User: The target is an integrating conjugative element protein from a Chromatiales bacterium, possibly a single domain of it. What chemical problem does the site pose?

Advisor: It combines greasy isoleucine and leucine side chains with aromatic rings, exposed backbone and an arginine. A binder has to cover the nonpolar surface while giving partners to any polar groups it shields from water.

User: Here is the target sequence: MLWLWCVPLLAGGAYQGFSAPQITFPVETPGMQAAIGVIDRELAHPPLRSIAILGADDISVQWLKINRGYLKSLGAIGIVVNVESFEQLEILRSYSSIPLIALSGAWAIEHYGVVYPVLIDARAGRLRQ

And the starting minibinder, which meets it with helices 1 and 3: NEEEYIDLQNFSKELRKYKYSGDYTKEDVEKLKEKYKILKEKSKDKIVKELYDILYEHYIKPFEKNL

Predicted starting complex, target first:
């Protein structure tokens, strides 16, 4: 069965006939990963708004639950940098006190590192888990 | 609004392509600045507007410095 790979006709047709102009999932950030770490350092140039960087993993979910009150008090936004589907994003949103938006985190790697969950805490001027 | 988030994701992908390739000219950067302005102005969601500013700060400004 699977041996007939060369049979799909150009059938790019089969795939193309239903191409949808919509949000593309998965949203992926190669090089970023979930971990429990010891991130706690000063920010040289804190942003105007606090930003949470997270994925769709169990560590990120627990972190959202634990930090629910603090994140809301900051008026933070969450950027979900690795998420497989809209359904997975909606599950994350159900645990969150703050808006969550799926977007690649490649912009963050150089200055904020490769581990999530992490908070860019504009009020405290710190990057911390 | 789903359409605003699609535009944001597509712009993020375009910026990532330039970042990873390192292959861009002054003209490319000027086009990206113009697209940023158009997309940000078109957005009605304040959070999406702020995300465009994050993309500008972390992609376009560095691209301009590296010219």
């Amino acid at each position: 069965m699977l041996w007939l790979w060369c049979v799909p006709l150009l059938a790019g047709g089969a795939y193309q006939g239903f191409s949808a102009p919509q949000i593309t999932f998965p949203v992926e950030t190669p090089g970023m990963q979930a971990a429990i770490g010891v991130i706690d350092r000063e920010l040289a140039h804190p942003p105007l708004r606090s930003i949470a960087i997270l994925g769709a993993d169990d560590i990120s979910v627990q972190w959202l639950k634990i930090n629910r009150g603090y994140l809301k008090s900051l008026g933070a936004i969450g950027i979900v940098v690795n998420v497989e589907s809209f359904e997975q994003l909606e599950i994350l949103r159900s645990y969150s006190s703050i808006p969550l938006i799926a977007l690649s985190g490649a912009w963050a790697i150089e200055h904020y590192g490769v581990v999530y969950p992490v908070l860019i805490d504009a009020r405290a001027g710190r990057l911390r888990q | 609004n789903e359409e605003e988030y699609i535009d944001l994701q597509n712009f993020s992908k375009e910026l990532r392509k330039y970042k990873y390739s390192g292959d861009y000219t002054k003209e490319d950067v000027e086009k990206l600045k113009e697209k940023y302005k158009i997309l940000k102005e078109k957005s009605k969601d304040k959070i999406v507007k702020e995300l465009y500013d994050i993309l500008y700060e972390h992609y376009i400004k560095p691209f301009e410095k590296n010219l």

How should I read the outcomes?

Advisor: All structures and effects here come from computer prediction, not measurement. Each mutant is compared with the reference, the best binder so far, which at first is the starting design.

User: Binder Q9 rests on target I23 and hydrogen-bonds to the backbone of T24 and A102, while binder L55 grazes target L103 and W107. How does Q9N+L55S affect recognition?

Advisor: Predicted recognition suffers greatly, and the model finds no reliable placement for the binder. Asparagine may be too short to reach the backbone, and serine gives up nonpolar bulk, but either could be responsible.

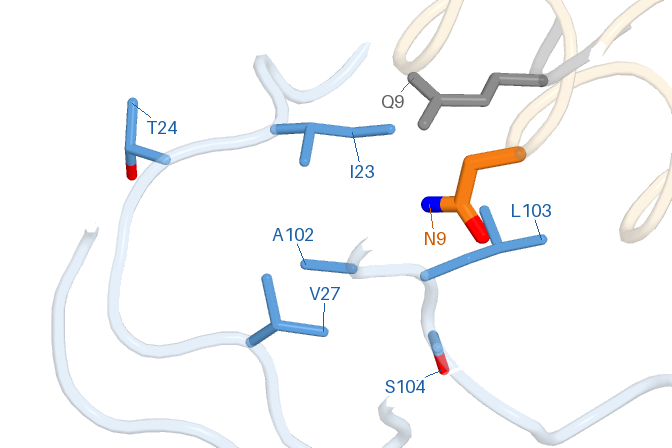
Q9N near target I23, T24 and A102, with the old side chain gray, the new one orange and target residues blue. In every panel, a dashed line is a polar contact in that particular model; only those that persist from model to model count as bonds in the text.

User: Binder Y59 lies against target W107 and hydrogen-bonds to its backbone. Characterise the binding outcome of Y59R.

Advisor: Much improved binding is predicted, making this the reference. R59 stays against W107 without the hydrogen bond, while binder H58 gains hydrogen bonds to target Y112 and, through backbone, H111. Arginine's flat, charged tip suits a tryptophan ring, and it may also let its neighbour settle better.

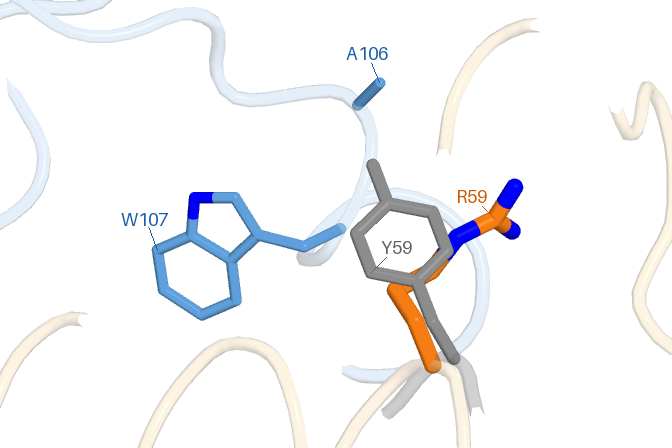
Y59R beside target A106 and W107.

User: Binder E57 only brushes target P47 and L48. Does E57D gain or lose affinity?

Advisor: Neither; predicted affinity is about the same, so the reference stays. The shorter aspartate has no lasting target contact, which suggests the glutamate's light touch contributes little.

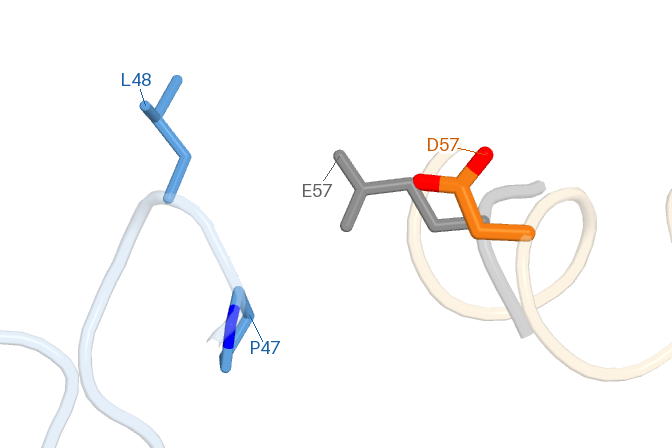
E57D with target P47 and L48.

User: Binder I54 sits against target I51 and W107. Is I54M harmful or helpful?

Advisor: Harmful, by the prediction, so I54 stays. Methionine keeps both partners and also reaches target I79, but extra reach need not mean better fit. The compact, branched isoleucine may fill this space better than a longer, flexible chain.

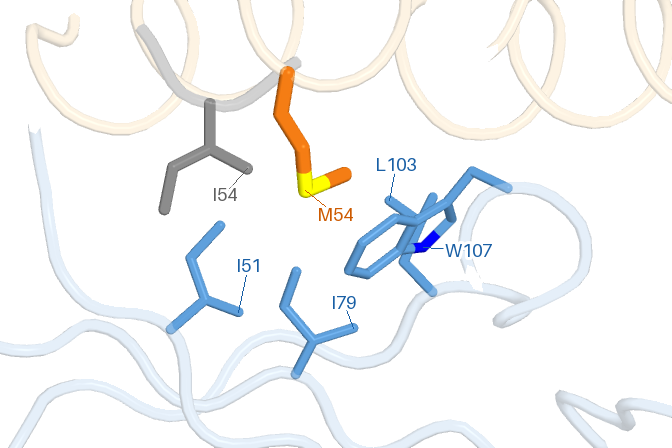
I54M among target I51, I79, L103 and W107.

User: Binder K13 has slight contact with target T24. Binder E50 lies along target R49 and I77, forming a salt bridge with R49. What does K13F+E50R do to recognition?

Advisor: Recognition is predicted to suffer badly, with no trustworthy bound structure. Replacing the acid with arginine would put two positive charges together, a plausible cause, though K13F could contribute too.

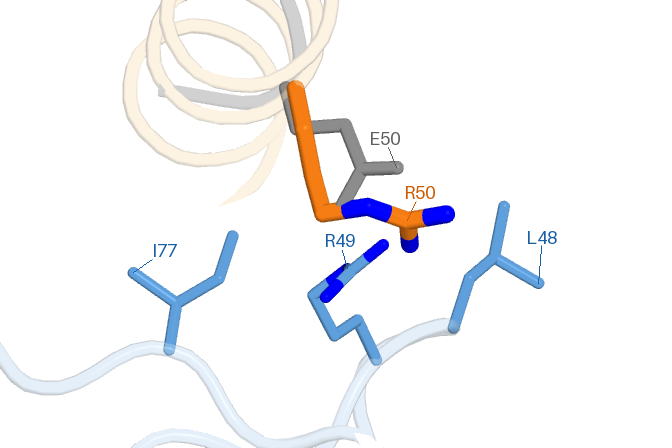
E50R, overlaid on the reference pose, with target L48, R49 and I77.

User: In the binder's first helix, Y5 covers target I23 and I101, and Q9 touches I23 and hydrogen-bonds to the T24 backbone. How would you characterise Y5I+Q9S?

Advisor: Severely impaired binding is predicted, and the binder's position becomes uncertain. Both side chains shrink, so the helix may lose nonpolar cover and a backbone anchor together. Their shares cannot be separated.

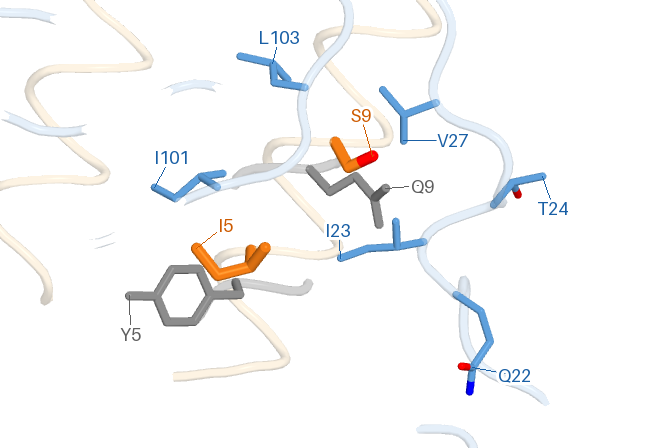
Y5I+Q9S near target I23, T24 and I101.

User: Binder H58 nestles against target W107, H111 and Y112, hydrogen-bonding with the latter two, and binder E50 pairs with target R49. Tell me whether E50K+H58T gains or loses affinity.

Advisor: It loses much of its predicted affinity, and no convincing complex emerges. Lysine would repel R49, and threonine lacks histidine's ring and reach. Either change might be enough.

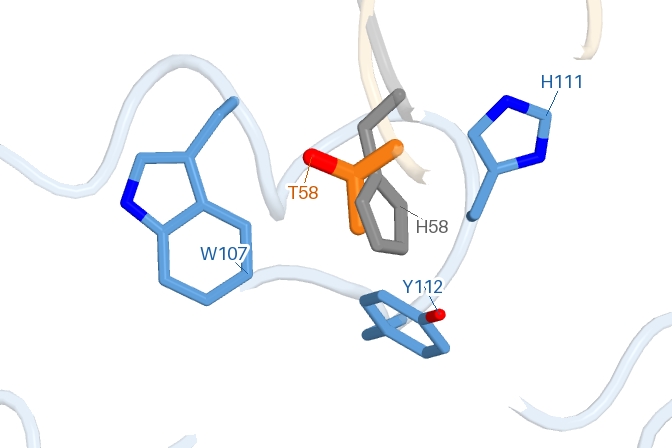
H58T beside target W107, H111 and Y112.

User: Binder S21, in a loop, skims target E110, and binder E57 skims target P47 and L48. Is S21K+E57F harmful or helpful?

Advisor: Helpful, the model suggests, and both substitutions join the reference. Neither new side chain holds a steady target contact. Elsewhere, binder L8 now meets target L103, while binder K46 comes near the similarly charged target R49. These contacts do not clearly explain the gain, and neither substitution can be credited alone.

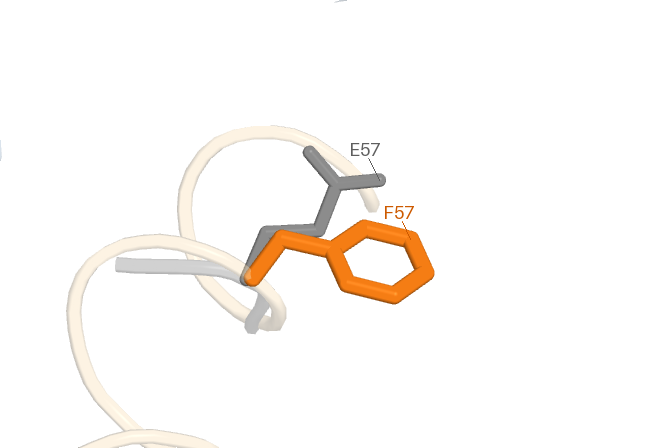
E57F, with the old binder overlaid on the new pose and no target residue near enough to draw.

User: Binder E2 touches target A20. Binder R16 leans on target S104 and A106 and hydrogen-bonds to S104. Could you help me understand the effect of E2M+R16L on recognition?

Advisor: Predicted recognition improves, so both are carried forward. M2 lies against target Q22, L16 only grazes S104 and A106, and binder L51 picks up contact with target I77. The hydrogen bond to S104 seems dispensable. Swapping charged side chains for nonpolar ones may ease seating of the helix, though the source of the benefit is unresolved.

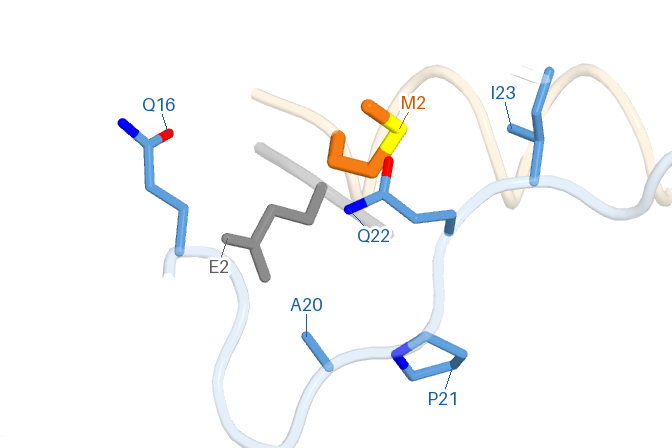
E2M near target A20, P21, Q22 and I23.

User: Binder H58 still contacts target W107, H111 and Y112, with its two hydrogen bonds. Characterise the outcome of H58A.

Advisor: Predicted binding is greatly impaired, with no dependable docking arrangement. Because this substitution comes alone, it points directly to the histidine. Alanine can supply neither the ring packing nor a side-chain hydrogen bond, and both may matter.

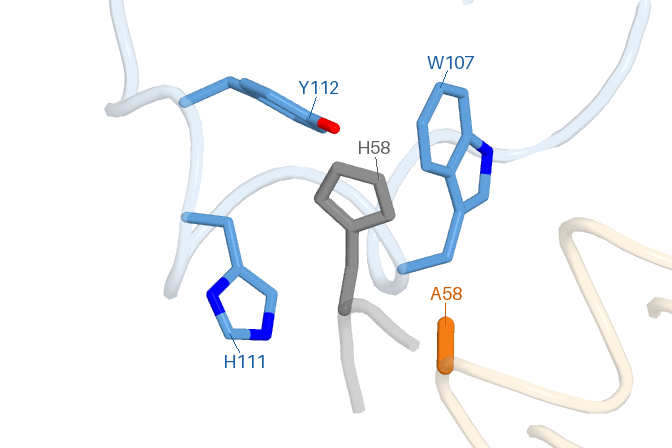
H58A with target W107, H111 and Y112.

User: Binder I6 fits against target P21, Q22 and I23. Does I6Y gain or lose affinity?

Advisor: It is predicted to lose a great deal, so I6 is retained. Tyrosine keeps P21 and Q22 but misses I23, the binder shifts, and its M2 loses target Q22. The ring is probably too bulky to sit against this loop as isoleucine does.

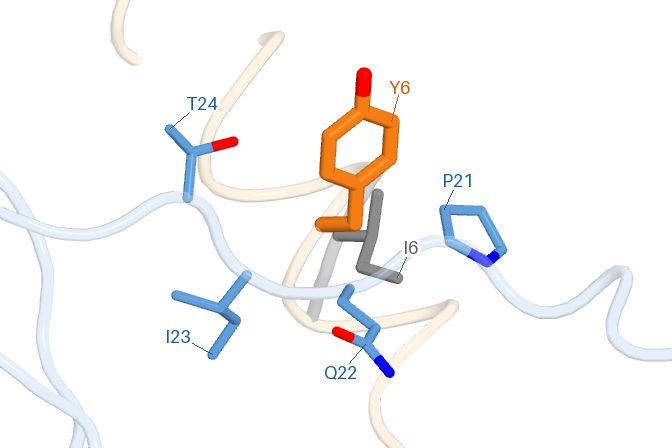
I6Y against target P21, Q22, I23 and T24.

User: Binder S12 touches target L103, and binder I54 touches target I51 and W107. Is S12T+I54F harmful or helpful?

Advisor: Very harmful, according to the prediction. T12 adds target S104, F54 adds target P47 and I120, and binder M2 and L16 gain contacts too. However, binder I47 loses target I101, L51 loses I77, and H58 loses W107. The phenylalanine may lever helix 3 out of place, consistent with methionine's poorer showing there, but S12T could share the blame.

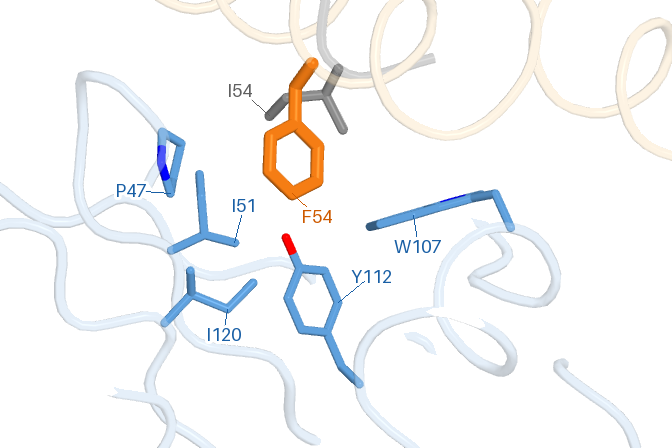
I54F among target P47, I51, W107, Y112 and I120.

User: Binder Q9 rests on target I23 and T24, bonding to the T24 backbone, and binder H58 occupies the patch at target W107, H111 and Y112. How does Q9E+H58Y affect recognition?

Advisor: Modelled recognition suffers sharply, and the binder cannot be placed with confidence. Glutamate has glutamine's shape, but adds a charge and lacks its hydrogen-bond donor. Tyrosine keeps a ring but is longer than histidine. Either mismatch could explain the loss.

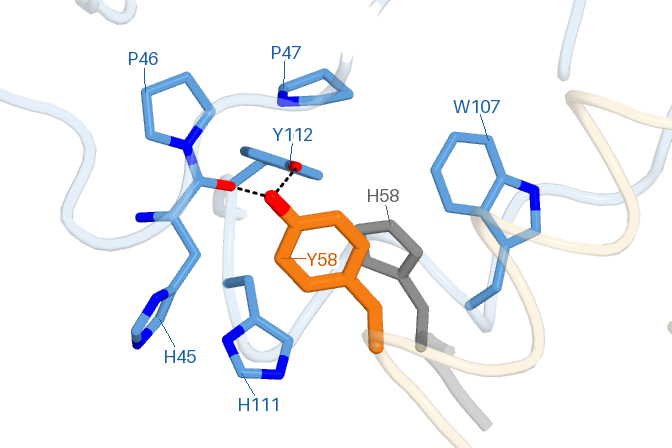
H58Y near target P47, W107, H111 and Y112.

User: Binder L51 sits on target I77, I79 and I101, and binder Q9 has that same hold on target I23 and T24. Characterise Q9M+L51Y.

Advisor: Heavily impaired binding is expected, with no credible bound geometry. Methionine cannot reproduce the amide's hydrogen bond, and tyrosine would push a large ring and a hydroxyl into a cluster of isoleucines. The pairing leaves the cause open.

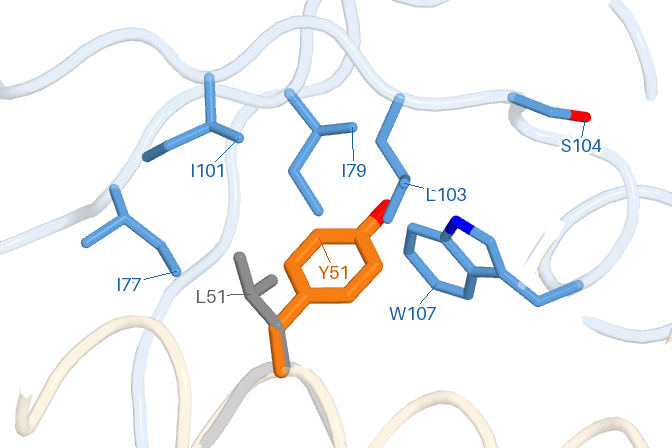
L51Y, overlaid on the reference pose, with target I77, I79 and I101.

User: Binder I6 contacts the target loop from P21 to I23, and binder R59 lies on target W107. Does I6K+R59Y gain or lose affinity?

Advisor: It loses heavily in the prediction, and no reliable pose remains. R59Y undoes an earlier large gain, while lysine brings charge to a spot that seems to favour a compact nonpolar group. Both probably hurt, though this mutant cannot apportion the damage.

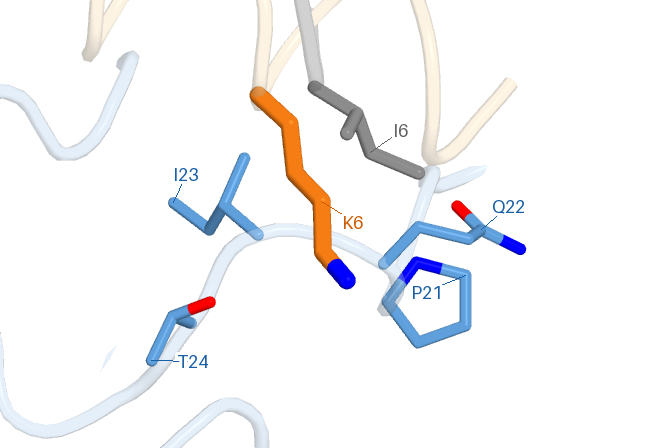
I6K beside target P21, Q22, I23 and T24.

User: Binder L55 now rests against target W107. Is L55F harmful or helpful?

Advisor: Strongly harmful, as modelled, so leucine stays. F55 still touches W107, binder L16 gains target P30 and A106, and binder R59 bonds to the A106 backbone. Yet binder M2 loses target Q22 and binder I47 loses target P99. Changes so far away suggest that the larger ring unsettles the overall fit.

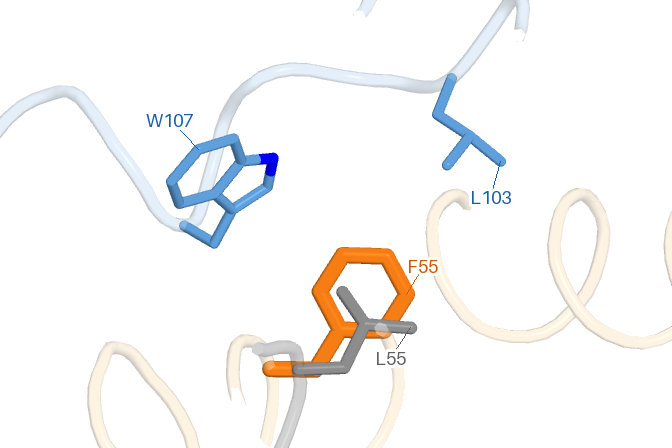
L55F with target L103 and W107.

User: Binder I47 tucks against target I77, P99 and I101. What is the effect of I47L on recognition?

Advisor: Predicted recognition suffers greatly, although leucine keeps all three partners. Binder L16, E50 and F57 gain contacts, while binder M2 loses target Q22 and Q9 loses target I23. Moving the side chain's branch point may disturb how helix 1 sits, but the contacts hardly explain so large a drop.

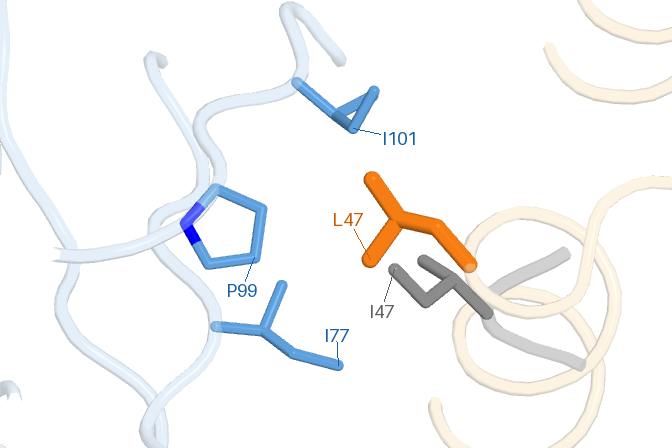
I47L among target I77, P99 and I101.

User: Which design comes out best overall?

Advisor: The one carrying E2M+R16L+S21K+E57F+Y59R. It has a confidently modelled interface and is predicted to bind far better than the starting design.

Its sequence is: NMEEYIDLQNFSKELLKYKYKGDYTKEDVEKLKEKYKILKEKSKDKIVKELYDILYFHRIKPFEKNL

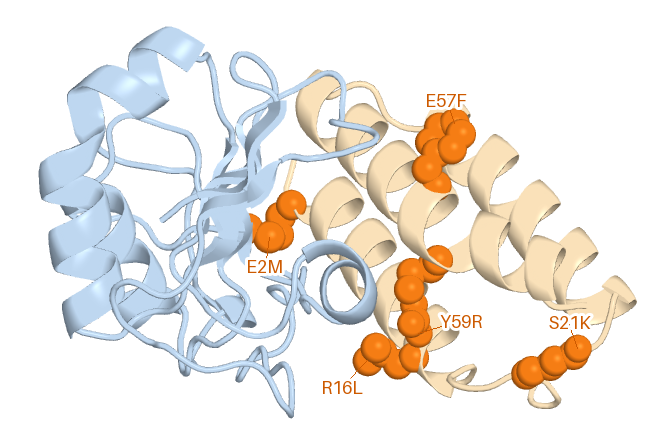
The whole final complex, with the target pale blue, the binder pale orange and side chains that differ from the start as orange spheres.

User: So what does this target want from a binder?

Advisor: The predictions favour closely fitting aliphatic side chains. On binder helix 3, I47 and L51 cover the target patch around I77, I79 and I101, while I54 and L55 meet target W107. On helix 1, I6 fits the target loop from P21 to I23. Single substitutions support keeping I6, I47, I54 and L55; the evidence for L51, and for Y5 against target I101, comes only from paired changes.

Among polar groups, the predictions most clearly favour histidine at binder position 58, against target W107, H111 and Y112, and arginine over tyrosine at 59. Glutamine at 9 for the target T24 backbone and glutamate at 50 for target R49 also look worth keeping, though neither is changed alone. Peripheral binder positions 2, 16, 21 and 57 appear to offer more freedom.

The predictions argue against aromatic rings in place of those snug aliphatic residues, against shortening the hydrogen-bonding side chains, and against a positive charge at binder position 50. Even swapping isoleucine for leucine can be costly, and added contacts are no guarantee of a better fit.